The site on this HPr domain-containing protein from Spirochaetota posed a mixed chemical problem: a binder had to cover exposed hydrophobic side chains on helices while accommodating acidic and polar groups beside them.

Target sequence: MKKVNKKVRIGHSHGIHIRIAQEIVKASQQFTSEITLLKPFQPDEPINAGAILDLMTAGIGFNEEVEIICIGEDADKAIKTIEYILISNFDKNG

Starting nanobody (VHH) sequence: QVQLVESGGGLVQAGGSLRLSCTASGRTNSLAAEAWFRQAPGKEREFLATVNARTGRTYYMDSVKGRFTISRDKGKNTVYLQMDSLKPEDTAVYYCTALRRGRRSKEYWGQGTQVTVSS

Here is the predicted structure of the unmutated complex.
């Protein structure tokens, strides 16, 4: 069972709001890996990246550091996909 | 370990009002949030509103702001969706969801209740 982790900073100007949370959940469903986000200084409060309400209520804002943890056979592909979603600055103006 | 049962759906004329209820049972002492979604025929499931179980803070999608109100009765383990100024495009199956905190957070979903708004 492969485990990979990476710390990233959120690139979305409004943090993880509903549209970003939906993208993360949709991406999580494409992988068999278990995908978790951790906020800094809160190691006992893991966020389930497959649970939209967990993402929406986590309070993750712009430029905040989070750790992505992926465990599973496709963990290398999963972490790259989640990182891309989190660090993107392609925010749509309309 | 958590069961959600929606009720209060039905047929209503445009401009009317309807109140949906969602009652939680089982291991409900660690619920962190409740929310409402809906799914119209042929469309993807749509998030509508959420309420923080601890603070009562709410958040609404623009499509329902000012018309829908999510609220919680802590004593009855029940979350409500008051729907006012209903439009035919609000016709959908409405789903209650809840987030339970634990070692790994888990989302629970109800079976849904049909709301039909006639013109």
């Amino acid at each position: 069972m492969k485990k990979v982790n990476k710390k990233v900073r959120i690139g979305h100007s409004h943090g993880i709001h509903i549209r970003i949370a939906q993208e993360i959940v949709k991406a999580s469903q494409q992988f068999t890996s278990e995908i978790t986000l951790l906020k800094p200084f809160q190691p006992d409060e893991p966020i389930n990246a497959g649970a939209i309400l967990d993402l929406m209520t986590a309070g993750i804002g712009f430029n905040e550091e989070v750790e992505i943890i992926c465990i599973g056979e496709d963990a290398d592909k999963a972490i790259k996909t989640i990182e891309y979603i989190l660090i993107s600055n392609f925010d749509k103006n309309g | 370990q958590v069961q959600l049962v929606e009720s209060g759906g039905g047929l209503v004329q445009a401009g009317g009002s309807l109140r949906l209820s969602c009652t939680a049972s089982g291991r409900t002492n660690s619920l962190a949030a409740e929310a409402w979604f809906r799914q119209a025929p042929g469309k993807e499931r749509e998030f509508l509103a959420t309420v923080n179980a601890r603070t009562g803070r709410t958040y609404y999608m623009d499509s329902v702001k000012g018309r829908f109100t999510i609220s919680r009765d802590k004593g009855k383990n029940t979350v409500y969706l008051q729907m006012d100024s209903l439009k035919p495009e609000d016709t959908a199956v409405y789903y209650c969801t809840a987030l339970r905190r634990g070692r790994r957070s888990k989302e629970y979903w109800g079976q849904g209740t049909q709301v039909t708004v006639s013109s």

All structures and outcomes were computed, and none was measured. Numbering runs sequentially along each chain and follows no antibody scheme.

In the starting nanobody, which served as the first working design, Phe47, Tyr59 and Met61 covered target Ile18 and Met56 between them, while Ala35 and Leu99 lay against target Leu53. CDR3 supplied the polar contacts: Arg101 and Ser105 engaged target Asp54, Arg104 paired with target Glu34, and Glu107 hydrogen-bonded to the target backbone at Ile52 and Leu53.

In trial 1, the CDR3 substitutions Leu99Gln and Ser105Tyr lowered predicted affinity. Leu99 had rested on target Leu53 and Asp54, and Ser105 had hydrogen-bonded to target Asn48 and Asp54, but the variant could not be placed reliably. Either lost hydrophobic contact or crowding by tyrosine could have been responsible.

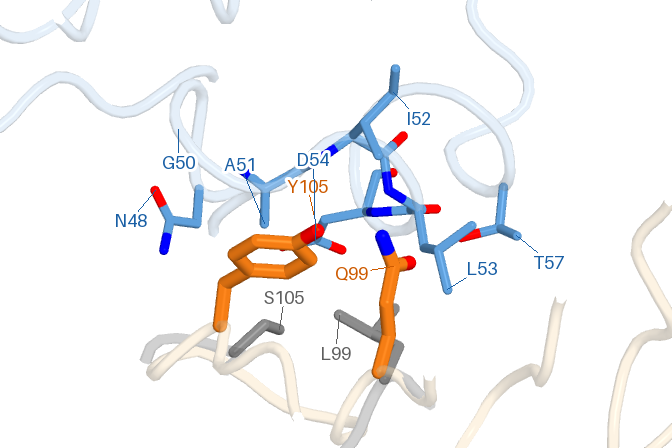
Leu99Gln and Ser105Tyr near target Asn48, Leu53 and Asp54, with old side chains gray, new ones orange and target residues blue. The close-ups each come from a single predicted structure, whose polar contacts are dashed; the discussion ignores those that don't recur across predictions.

Under Ala98Trp in trial 2, modelled binding was worse. This CDR3 alanine had only grazed target Leu53, and tryptophan left the binding mode uncertain, suggesting too little room for an indole ring.

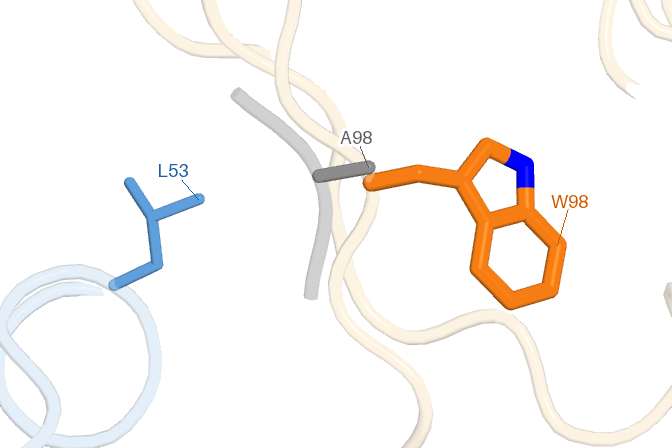
Ala98Trp beside target Leu53.

In trial 3, Arg100Val and Arg101Lys in CDR3 were predicted to favor complex formation, and both were carried forward. Position 100 made no lasting target contact before or after, and lysine preserved the salt bridge to target Asp54. The contacts therefore did not explain the gain.

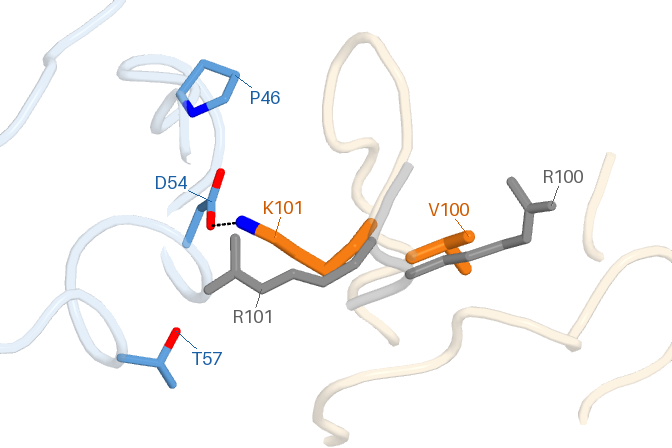
Arg100Val and Arg101Lys with target Pro46, Asp54 and Thr57.

The Ala98Val and Leu99Pro variant of trial 4 had a predicted affinity far below the working design's. Both original residues had touched target Leu53, the alanine only lightly, and no dependable complex emerged without them. Proline restricts the backbone and lacks leucine's reach, so it may have distorted CDR3, although valine could have contributed.

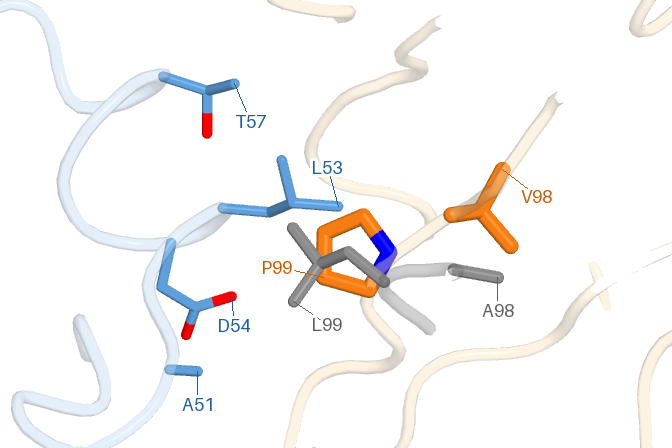
Ala98Val and Leu99Pro near target Leu53 and Asp54.

With Ser30Arg in trial 5, computed binding was better, and the substitution was kept. Neither residue at this CDR1 position contacted the target consistently. Added positive charge might have complemented the acidic site from a distance, but no direct interaction accounted for the result.

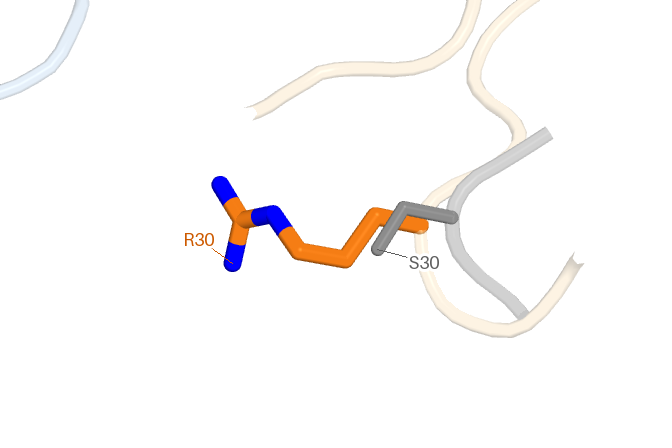
Ser30Arg, with no target residue near enough to be drawn.

Relative to the working design, Ser105His and Glu107Tyr in trial 6 were predicted to disfavor association. Histidine lost serine's hydrogen bonds to target Asn48 and Asp54, and tyrosine bonded to Asp54 in place of the target backbone at Ile52 and Leu53. The nanobody shifted, its Phe47 leaving target Met56 and meeting Ile52. The original polar pair may thus have helped set its orientation.

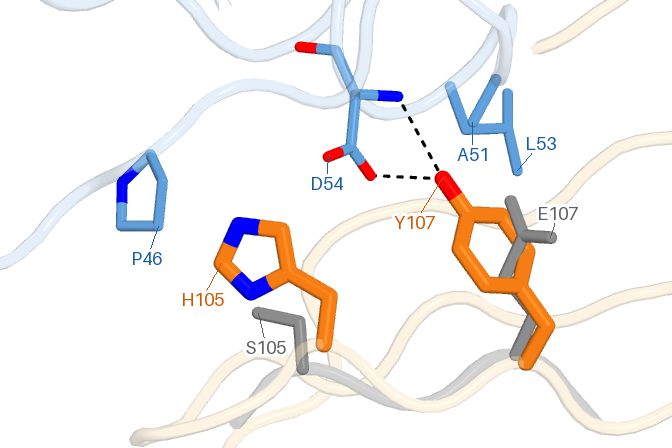
Ser105His and Glu107Tyr with target Pro46, Ala51, Leu53 and Asp54.

In trial 7, Asn52Asp and Ala53Leu in CDR2 raised predicted affinity and entered the working design. Binder Asp52 settled against target Thr57, whereas asparagine had lacked a steady partner, and binder position 53 still had none. The new contact may have helped, but neither substitution was tested alone.

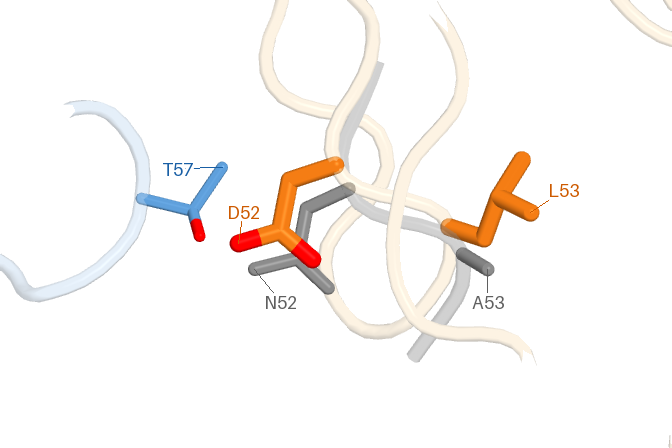
Asn52Asp and Ala53Leu with target Thr57.

Under Glu34Asp in CDR1 and Thr50Lys in CDR2, in trial 8, modelled binding was weaker. Binder position 34 still brushed target Leu53. Lys50 exchanged a similarly faint contact for a hydrogen bond to the backbone of target Met56, while binder Asp52 lost target Thr57. The new bond may not have repaid the cost of bringing a long, charged side chain near hydrophobic residues.

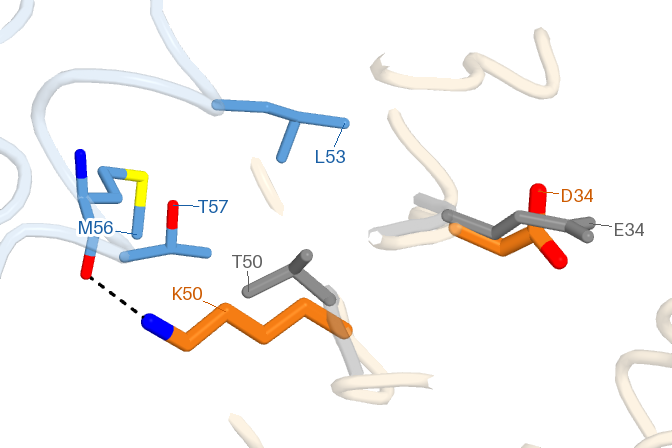
Glu34Asp and Thr50Lys near target Leu53, Met56 and Thr57.

In trial 9, Ala33Leu in CDR1 and Glu107Asp in CDR3 were predicted to disfavor complex formation strongly. Binder residue 33 moved from target Leu53 to Thr57, and the shorter aspartate kept the backbone hydrogen bond to target Ile52 but lost that to Leu53. Binder Asp52, Arg54 and Tyr59 also parted from target Thr57, Glu45 and Met56, respectively, suggesting that the size changes disturbed the wider fit.

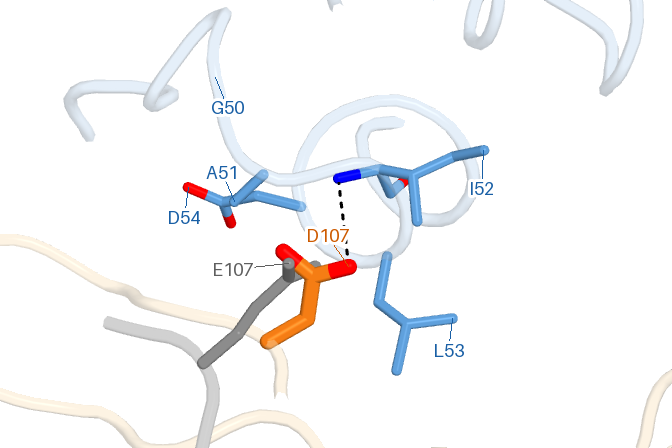
Glu107Asp beside target Ala51, Ile52 and Leu53.

The predicted affinity of the Ala35Tyr variant in trial 10 sank far below that of the working design. The CDR1 alanine had sat directly against target Leu53, and tyrosine yielded no credible placement. Its ring probably occupied space that the target leucine needed.

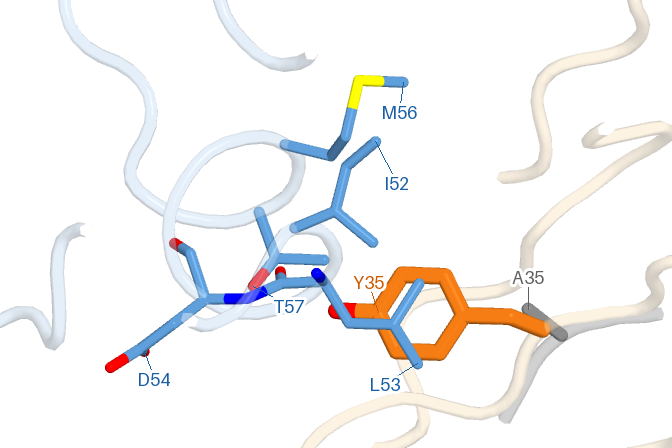
Ala35Tyr with target Ile52, Leu53 and Met56.

With Tyr59Phe in trial 11, computed binding was essentially unaffected, and tyrosine was retained. Either ring at this CDR2 position covered target Ile18 and Met56, implying that the hydroxyl added little at this nonpolar patch.

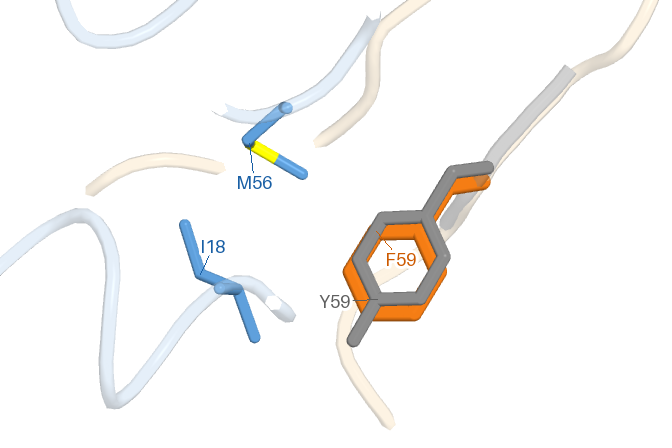
Tyr59Phe beside target Ile18 and Met56.

In trial 12, Arg54Leu in CDR2 and Lys101Tyr in CDR3 made complex formation much less favorable in the model. Binder Arg54 had formed a salt bridge with target Glu45, while Lys101 had paired with target Asp54 and bonded to the Pro46 backbone. Leucine found no stable partner and tyrosine merely skimmed Asp54, consistent with a loss of charge complementarity.

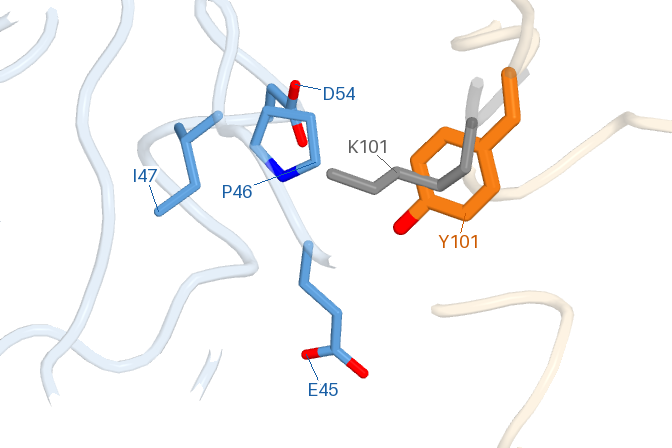
Lys101Tyr near target Glu45, Pro46 and Asp54.

The CDR3 substitutions Arg103Phe and Ser105Lys in trial 13 sharply reduced predicted affinity. Phenylalanine gave up only marginal contacts with target Glu34 and Pro46, and Lys105 gained a salt bridge to target Asp54 and a bond to the Pro46 backbone. However, binder Lys101 and Arg104 lost their bonds to the target backbone, and binder Arg54 lost its salt bridge. The new lysine may have competed with Lys101 for the same partners.

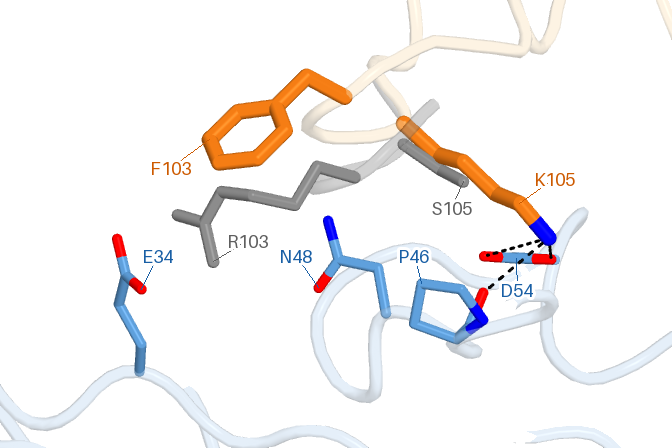
Arg103Phe and Ser105Lys with target Glu34, Pro46, Asn48 and Asp54.

Under Thr97Tyr and Lys101Trp in trial 14, expected binding was far worse. In CDR3, Thr97 had scarcely reached target Leu53, while Lys101 had engaged target Pro46 and Asp54. The variant had no well-defined binding mode, plausibly because of added bulk, lost charge or both.

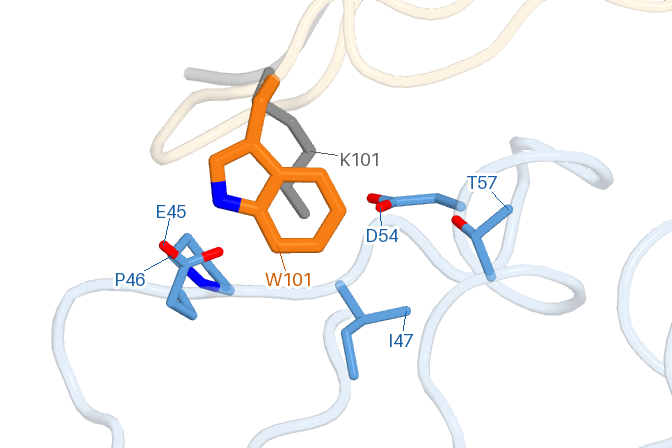
Lys101Trp near target Glu45, Pro46 and Asp54.

Relative to the working design, Ala35Ile and Asp52Tyr in trial 15 were predicted to disfavor association heavily. The smaller originals had fitted against target Leu53 and Thr57, respectively, and the variant could not be positioned with confidence. Crowding at binder position 35 would agree with trial 10, though its effect was not isolated here.

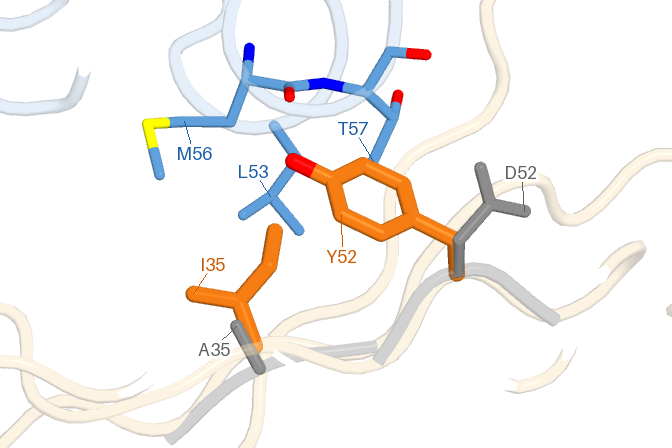
Ala35Ile and Asp52Tyr with target Leu53, Met56 and Thr57.

In trial 16, the Leu99Tyr and Ser105Arg variant fell far below the working design in predicted affinity. Larger side chains replaced the leucine on target Leu53 and the serine bonded to target Asp54, and no reliable complex resulted. This part of CDR3 may have fitted too closely to accept them.

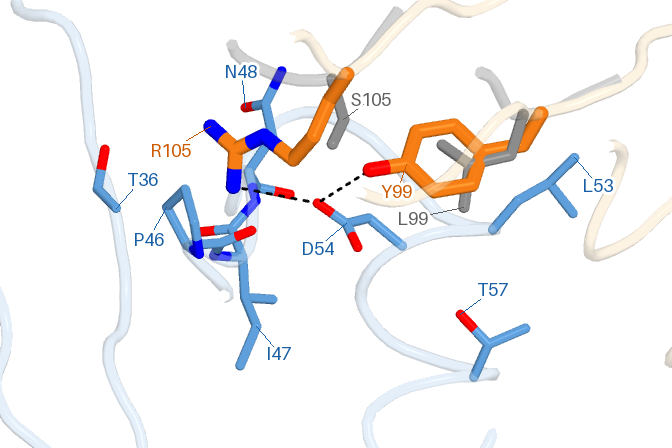
Leu99Tyr and Ser105Arg near target Asn48, Leu53 and Asp54.

With Glu34Gly in trial 17, modelled binding was about the same, and the substitution was not adopted. Binder position 34 remained in glancing contact with target Leu53, so its side chain appeared to contribute little.

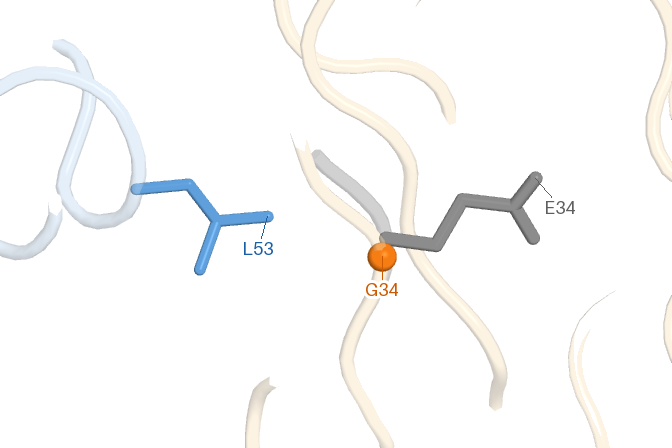
Glu34Gly beside target Leu53.

In trial 18, Asp52Lys and Lys101His were predicted to hinder complex formation greatly. Binder position 52 traded packing against target Thr57 for a hydrogen bond to its backbone. Histidine, shorter than lysine and mostly neutral, lost the bond to target Pro46 and the salt bridge to Asp54, which may have explained part of the decline.

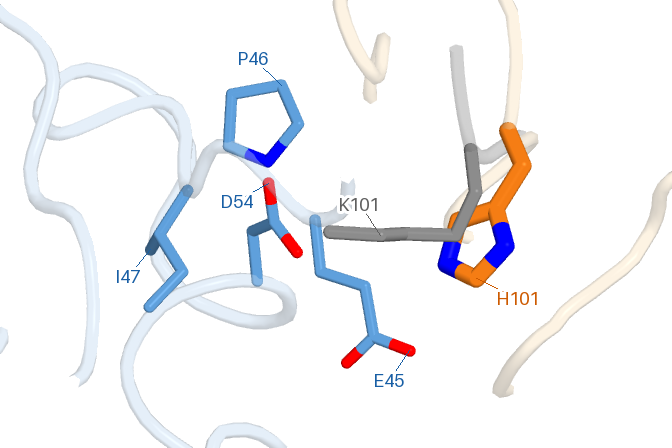
Lys101His near target Glu45, Pro46 and Asp54.

The best design overall came from trial 7 and carried Ser30Arg, Asn52Asp, Ala53Leu, Arg100Val and Arg101Lys. Its predicted binding was far better than that of the start, with moderate confidence in the modelled interface.

Final sequence: QVQLVESGGGLVQAGGSLRLSCTASGRTNRLAAEAWFRQAPGKEREFLATVDLRTGRTYYMDSVKGRFTISRDKGKNTVYLQMDSLKPEDTAVYYCTALVKGRRSKEYWGQGTQVTVSS

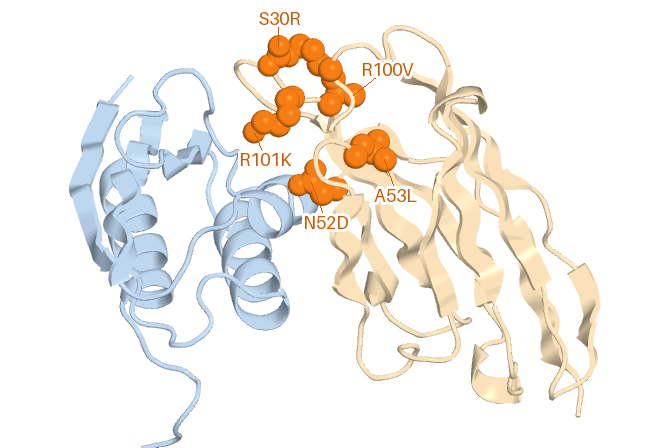
The final complex, with the target pale blue, the binder pale orange and side chains that differ from the start as orange spheres.

Overall, the predictions favored a binder that surrounded target Leu53 with small residues at positions 33 and 35 and leucine at 99. Target Ile18 and Met56 called for nonpolar cover from binder Phe47, Met61 and either tyrosine or phenylalanine at 59. Around this core, binder Arg54, Lys101 and Arg104 matched target Glu45, Asp54 and Glu34, respectively, while binder Asp52 met target Thr57. A compact serine at binder position 105 and a full-length glutamate at 107 completed the hydrogen bonding.

The predictions disfavored bulky rings at binder positions 35 and 98. They also disfavored variants that replaced Leu99, enlarged Ser105, altered Glu107, put lysine at 50 or removed the positive charge at 101, although that evidence came only from paired substitutions. New hydrogen bonds or salt bridges brought no predicted benefit when established contacts were lost alongside them.